# An antibody interface on a HicA family toxin

## The covered surface

The binder covers a surface of helices, strands and connecting loops on a type II toxin-antitoxin system HicA family toxin from Betaproteobacteria. It is an antibody Fv, and each trial makes one or more swaps in the current lead, the best design up to that point. None of these binders has been made or assayed; all structures and outcomes are computed.

Target: MSKKDKLLLRLIGPPAPKDFPWSDLLTVMGHCGFVHRCSGGSHFTFEHHSGFRFTVSRTHPGGILKAYQVRDVLEALTMVGALNGEERNG

Starting design: VH: QVQLLESGGGLVQPGGSLRLSCAASGFTDDAPSESWVRQAPGKGLEWVSGISLSFGNTYYADSVKGRFTISRDNSKNTLYLQMNSLRAEDTAVYYCARSRKRRKGGGHFDYWGQGTLVTVSS VL: QSVLTQPPSASGTPGQRVTISCSGSSSNLFMSNISWYQQLPGTAPKLLIYKTNSRPSGVPDRFSGSKSGTSASLAISGLQSEDEADYYCSAFDTDSNVQVFGGGTKLTVL

In silico complex, binder last:
């Protein structure tokens, strides 16, 4: 299992992370087939190779994801199929 | 009602070039993704290239990187594949394929054309 | 060889249940949705299963998909003569950042 795979699993949980860094999010999203563009230094638009896209705003330089942002990212990853792996204990 | 129609296939010598077209009609999706998938005679499916229609990013299989270019003319609703430096192993039926915007769980091909044959031989 | 490995052939008799496997790795079948395609001789592929276990409209419920770890399966219950076709699995690969297909399985109905 790669370093990037372990980082994705940390984002998924359980438990949901309270301290997931923005820089790690960019790494995970690239690993999952997204590219991004940033406007105003804080508004990131992510586009998956399938054409799906969504936006997340970074709240502070060096910031960490808020709970609702983790939730939005996980919903996006589910939409594009990046979270459809088996249950860990299955 | 929806339709994908490939054209531009034919016989070409090694080192030659061809441009494939895929005309899309009847679709109402705003920003779909589209791909080229090929199938050599008697062989399986091979994904070749894709384009995202929102950012316009392009993606290529390693076997075609640097030789093939995917592009789109949005005013004509037409997908293209420019194939340069063709090799015998590029001989295949080339399909264009498209996902539905509203179907959840992207990364699949809902619509396929009937394909166009490219033959690369001396 | 194909990134996703399928048996080259499978067979069954009418009414039986047949399972076609697709083996991959953590970067594809574990991490990504799987789709399955049916290709009748001389025709374009047709989407059979998307999102690992969902059927598009018009696909009979005797076709089902599943995934466990780095393996996926297509099951066909109540096998019929018209099910004789080639079947392909497909998924996105996060290491190479491209879509990949399995090598295909030729299903023969005896």
């Amino acid at each position: 299992m790669s370093k990037k795979d372990k980082l994705l699993l940390r984002l998924i949980g359980p438990p949901a992370p309270k301290d997931f860094p923005w820089s790690d999010l960019l790494t995970v999203m690239g690993h999952c087939g997204f590219v991004h563009r940033c406007s105003g230094g804080s508004h990131f638009t992510f586009e998956h190779h399938s054409g799906f896209r969504f936006t997340v705003s970074r709240t502070h330089p060096g910031g960490i994801l808020k709970a609702y942002q983790v939730r939005d990212v996980l919903e996006a990853l589910t939409m594009v199929g990046a979270l459809n792996g088996e249950e860990r204990n299955g | 009602q929806v339709q994908l129609l490939e054209s531009g296939g034919g016989l070409v010598q090694p080192g030659g070039s061809l441009r494939l077209s895929c005309a899309a009609s009847g679709f109402t999706d705003d920003a779909p993704s589209e791909s080229w998938v090929r199938q050599a005679p008697g062989k399986g499916l091979e994904w070749v290239s894709g384009i995202s229609l929102s950012f316009g990013n392009t993606y290529y299989a390693d076997s075609v990187k640097g030789r093939f270019t995917i592009s789109r003319d949005n005013s004509k609703n037409t997908l293209y594949l420019q194939m340069n430096s063709l090799r015998a192993e590029d001989t295949a039926v080339y399909y264009c394929a498209r996902s539905r915007k509203r179907r959840k769980g992207g990364g699949h091909f809902d619509y396929w054309g009937q394909g166009t044959l490219v033959t690369v031989s001396s | 060889q194909s990134v996703l490995t399928q048996p080259p052939s499978a067979s069954g008799t009418p009414g039986q249940r047949v399972t076609i496997s697709c083996s991959g790795s953590s970067s594809n079948l574990f991490m990504s949705n799987i789709s399955w395609y049916q290709q009748l001789p001389g025709t374009a592929p047709k989407l059979l299963i998307y999102k690992t276990n969902s059927r598009p409209s018009g696909v009979p419920d005797r076709f089902s998909g599943s995934k466990s770890g780095t393996s996926a399966s297509l099951a066909i219950s109540g096998l019929q003569s018209e099910d004789e076709a080639d079947y392909y699995c497909s998924a996105f690969d996060t290491d190479s950042n491209v879509q990949v297909f399995g090598g295909g399985t030729k299903l023969t109905v005896l």

Binder residues carry the prefix H: (heavy chain) or L: (light chain), while target residues have none. Numbering runs sequentially along each chain rather than following an antibody scheme.

## The target's strands and the rim of the site

The first trial combines H:F55L, H:S99N and H:G105K, and what it produces is weaker predicted binding. In the starting design, H:Phe55 of CDR-H2 lies across the target's strand residues Val35, Arg37, Thr45 and Glu47, its backbone hydrogen-bonding to Arg37 and Glu47. In CDR-H3, H:Ser99 only grazes Ser50, and H:Gly105 only grazes Met79. The variant cannot be placed reliably on the target, and no single swap can be blamed.

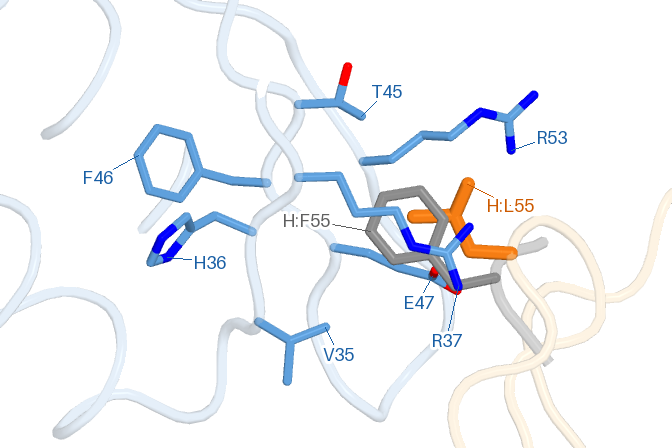
H:F55L near Val35, Arg37, Thr45 and Glu47, with the old side chain gray, the new one orange and target residues blue. These views use one predicted model apiece and draw its polar contacts as dashes; the text follows the consensus of the predictions, so the two can differ.

Next comes L:S32H, and predicted affinity is roughly maintained. L:Ser32 of CDR-L1 scarcely reaches Gly81, whereas the longer histidine hydrogen-bonds to His48. The light chain also gains contacts with His31, Val80 and Gly81, but H:Ser33 loses its hydrogen bond to the Ser50 backbone. These changes may offset each other, and the swap is not kept.

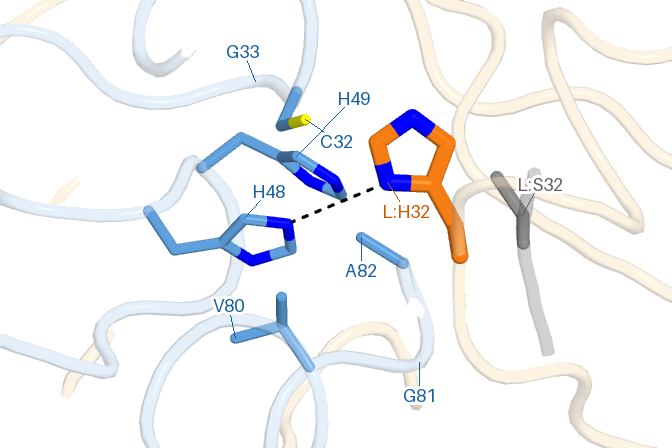
L:S32H near His48, Val80 and Gly81.

With H:G105K alone, modelled binding comes out weaker than for the current lead. The glycine just brushes Met79, at the end of a target helix, and the lysine variant has no dependable bound structure. The loop may need glycine's small size or backbone freedom here. This swap could also have contributed to the first trial's result.

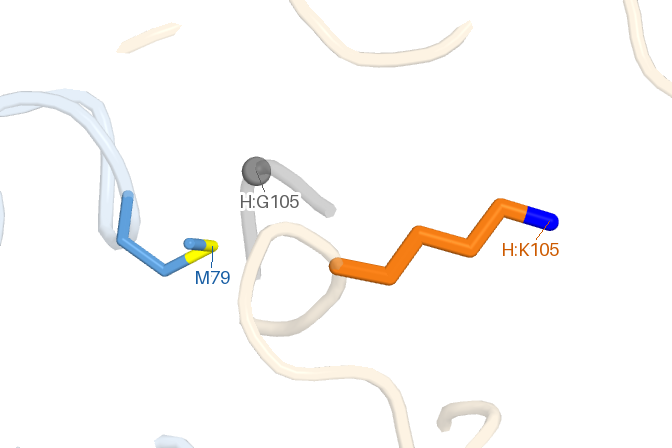
H:G105K beside Met79, with the variant laid onto the earlier design's pose.

In predicted binding, the variant carrying H:Y59F and L:N97K is impaired. H:Tyr59 of CDR-H2 rests against His49, and L:Asn97 of CDR-L3 makes glancing contact with Gly33. One swap removes a hydroxyl and the other adds a long, positive side chain, but the modelled complex is too uncertain to show which matters.

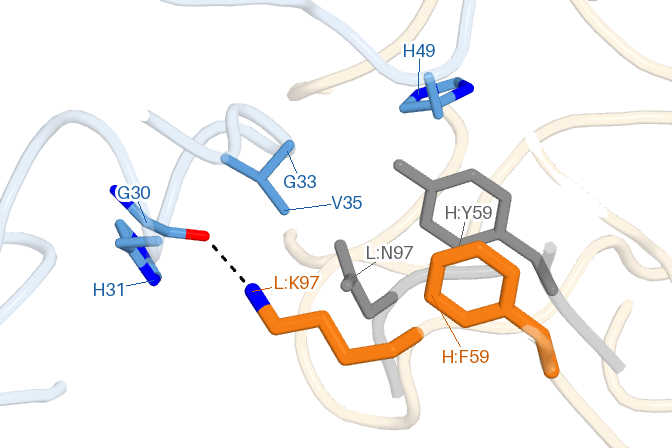
H:Y59F and L:N97K near Gly30, Gly33, Val35 and His49.

When H:S54K, H:F55L and L:T94S are introduced, computed binding is weakened. H:Ser54 hydrogen-bonds to Glu47 and Arg53, next to the strand contacts of H:Phe55, while L:Thr94 of CDR-L3 skims His31 and Cys32. The new contacts cannot be assigned. Lysine would remove the serine hydroxyl and bring positive charge near Arg53, a plausible cost that this combination does not isolate.

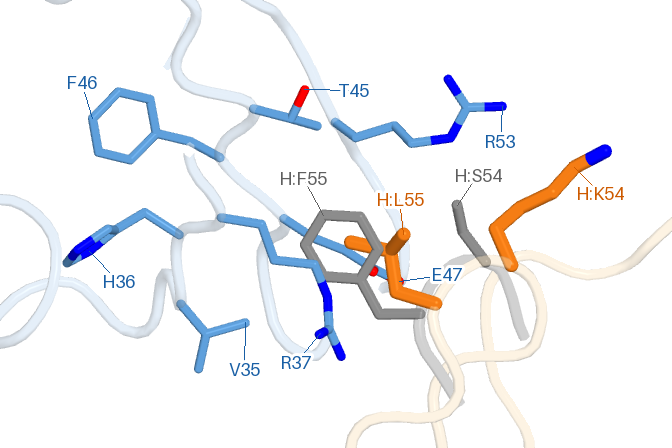
H:F55L and H:S54K near Arg37, Glu47 and Arg53.

What H:F55Y and L:S32P produce together is weaker predicted binding. Tyrosine adds a hydroxyl to the ring covering the strands, and proline restricts the CDR-L1 backbone near Gly81. Either might disturb the fit, but no trustworthy arrangement emerges to distinguish them.

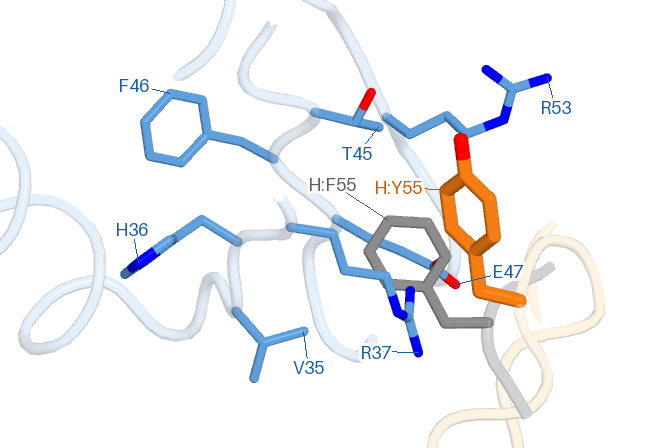
H:F55Y near Val35, Arg37, Thr45 and Glu47.

For H:G105Y, L:F30D and L:N33L, expected affinity is worsened. Beforehand, L:Asn33 sits against Gly81, while L:Phe30 and H:Gly105 lightly meet Asn84 and Met79, respectively. The variant's placement is unresolved. Bulk at H:105 is again suspect, although the new charge and lost amide in CDR-L1 may also count. The starting design remains the current lead.

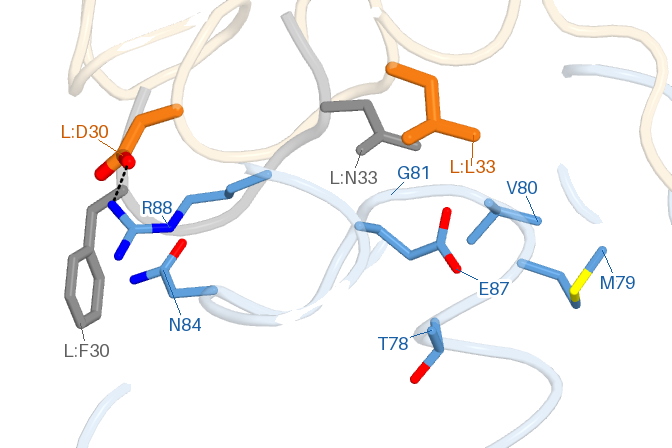
L:N33L and L:F30D near Val80, Gly81 and Asn84.

## The helical face and CDR-H2

With H:S52T, H:F55L and L:M31F, predicted binding comes out stronger than for the current lead. Where L:Met31 meets only Leu8, phenylalanine spreads over Asp5, Leu8, Leu9 and Ile12 and forms a main-chain hydrogen bond with Leu83. A broad ring plausibly suits this largely nonpolar helical face. H:Thr52 keeps serine's hydrogen bond to Glu47 and, larger by a methyl group, fits against Glu47, His49 and Gly51.

H:Leu55 retains the contacts with Arg37 and Glu47 but gives up Val35 and Thr45. Elsewhere, L:Phe30 reaches Met1 and L:Phe92 reaches Cys32, while the H:Ser54 backbone loses its bond to Glu47. All three swaps are carried forward, and none can take sole credit. Evidently H:55 need not be aromatic in this setting.

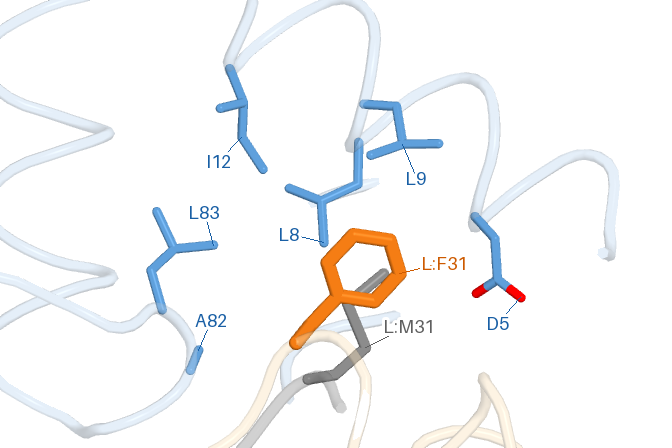
L:M31F near Asp5, Leu8, Leu9, Ile12 and Leu83.

In modelled binding, the variant with H:T52L, L:K51R and L:N97K is impaired. H:Leu52 touches Val35 and His49 but cannot supply threonine's hydrogen bond to Glu47. L:Arg51 of CDR-L2 grazes Met79, where lysine has no steady contact. L:Lys97 turns a faint contact with Gly30 into a hydrogen bond to its backbone, yet approaches the like-charged Lys4. The binder shifts, gaining CDR-L1 contacts with Gly81 and Ala82, while H:Ser33 leaves Ser50 and H:Leu55 loses its bond to Glu47. Poorer anchoring at Glu47 and charge repulsion are both possible causes.

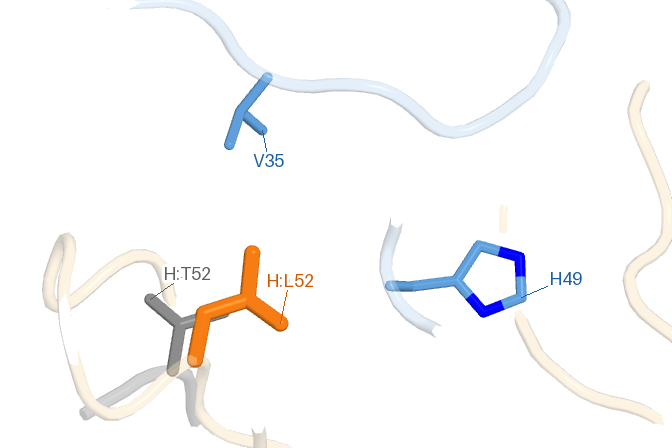
H:T52L near Val35 and His49, with the old binder laid onto the new pose.

When H:T52K is introduced alone, predicted binding is greatly weakened. Threonine nestles among Glu47, His49 and Gly51, whereas the lysine variant finds no convincing position. Although lysine might seem a natural partner for glutamate, this site appears to prefer a short side chain with a hydroxyl.

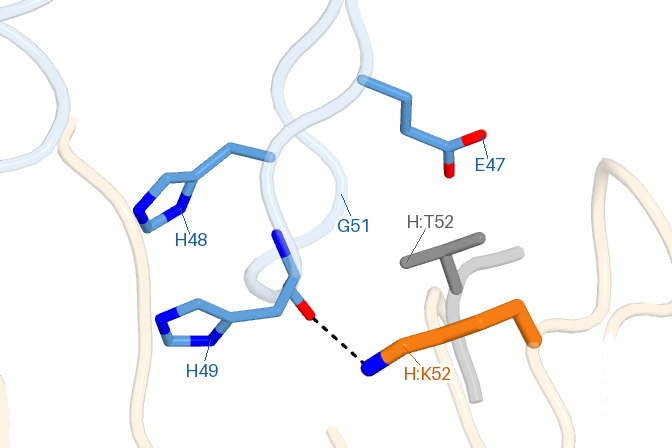
H:T52K near Glu47, His49 and Gly51.

What H:Y59Q produces is essentially unaltered computed binding. Glutamine lies against His49 as tyrosine does, and H:Asn57 gains contact with Val35. The ring therefore seems dispensable, but the current lead keeps its tyrosine.

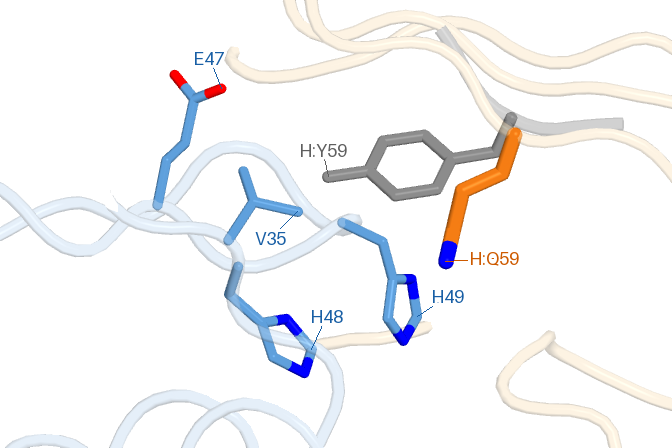
H:Y59Q near Val35 and His49.

The next trial pairs H:N57R with L:T94V, and predicted affinity is worsened. In the current lead, H:Asn57 hydrogen-bonds to Glu47 and L:Thr94 leans on His31; the variant's contacts are uncertain. Arginine may be too long for its place or be repelled by Arg37, while valine replaces a hydroxyl with a methyl. The effects cannot be separated, and neither swap is kept.

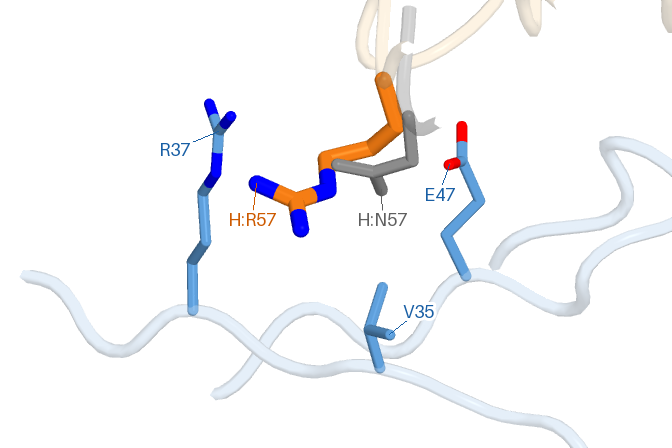
H:N57R near Val35, Arg37 and Glu47.

## The CDR3 loops and CDR-L1

With H:G107L, modelled binding comes out far stronger than for the current lead. H:Gly107 of CDR-H3 only skirts His49, Ser50 and Val80, whereas leucine settles against Ser50. Neighbouring H:Gly106 gains a main-chain hydrogen bond with Val80, and L:Asn97 gains bonds to Gly30 and His49, although H:Thr52 loses contact with His49. Leucine probably fills spare space and may steady the loop. The swap is adopted.

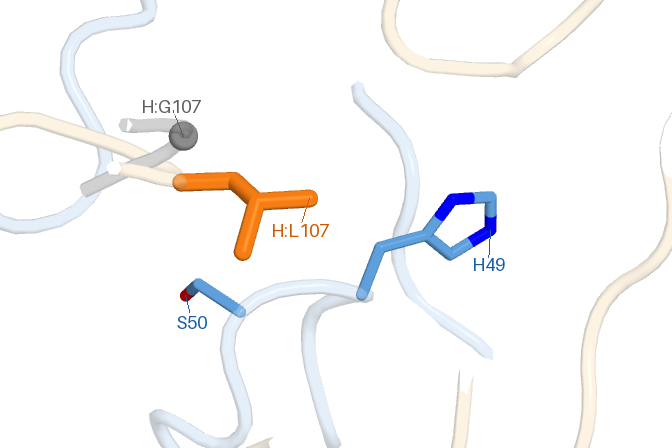
H:G107L beside His49 and Ser50.

In predicted binding, the L:N97Q variant is improved. Asparagine hydrogen-bonds to His49 and the Gly30 backbone; glutamine, longer by a methylene, bonds to the His31 backbone instead. Both H:Thr52 and H:Leu107 now lie against His49. Moving the neutral amide may let the heavy chain close around that histidine, outweighing the lost bonds. This variant becomes the current lead.

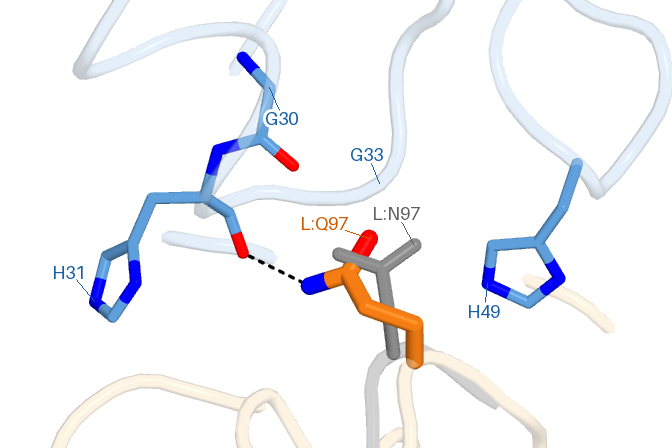
L:N97Q near Gly30, His31 and His49.

When H:P32G and L:S32H are introduced, computed binding is improved. H:Pro32 of CDR-H1 presses against Gly51, while glycine only brushes Ser50 and Gly51, and H:Ser33 loses its bond to the Ser50 backbone. L:His32 rests on Ala82, replacing serine's slight contacts with Gly81 and Asn84. The contacts do not clearly explain the gain. Since L:S32H alone is about neutral in the starting design, the benefit could come from the glycine, the changed surroundings or their combination. Both swaps are kept.

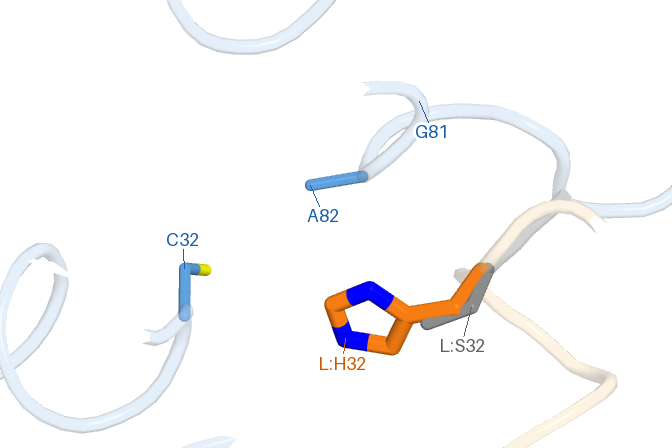
L:S32H near Cys32, Gly81 and Ala82.

## The interface as a whole

The best design carries H:P32G, H:S52T, H:F55L, H:G107L, L:M31F, L:S32H and L:N97Q. It is predicted to bind far better than the starting design, and its interface is modelled with confidence.

Final design: VH: QVQLLESGGGLVQPGGSLRLSCAASGFTDDAGSESWVRQAPGKGLEWVSGITLSLGNTYYADSVKGRFTISRDNSKNTLYLQMNSLRAEDTAVYYCARSRKRRKGGLHFDYWGQGTLVTVSS VL: QSVLTQPPSASGTPGQRVTISCSGSSSNLFFHNISWYQQLPGTAPKLLIYKTNSRPSGVPDRFSGSKSGTSASLAISGLQSEDEADYYCSAFDTDSQVQVFGGGTKLTVL

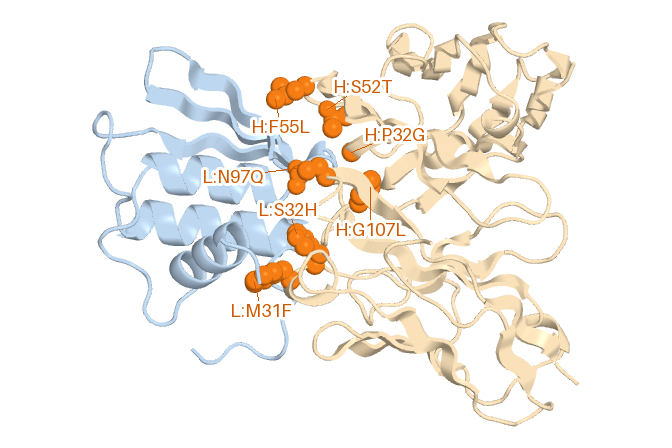
The final complex, with the target pale blue, the binder pale orange and side chains that differ from the start as orange spheres.

On the target's strands, the predictions favor compact polar side chains: H:Thr52 and H:Asn57 hydrogen-bond to Glu47, and H:Ser54 to Arg53, with leucine acceptable at H:55. At the His49 and Ser50 loop they favor a nonpolar leucine at H:107, the clearest gain from a single swap. Nearby, they prefer the longer neutral amide of glutamine at L:97, while H:59 accepts either tyrosine or glutamine.

The favored designs also set an aromatic L:31 against Leu8 and Leu9, and the best pairs glycine at H:32 with histidine at L:32, though these gains appear only in combined swaps. Main-chain hydrogen bonds from CDR-L1, H:Gly105 and H:Gly106 hold the target's stretch from Met79 to Gly85.

The predictions argue most directly against lysine at H:52 or H:105. More tentatively, because the evidence comes from combinations, they disfavor leucine at H:52, tyrosine at H:105, and long positive side chains at H:54, H:57 and L:97.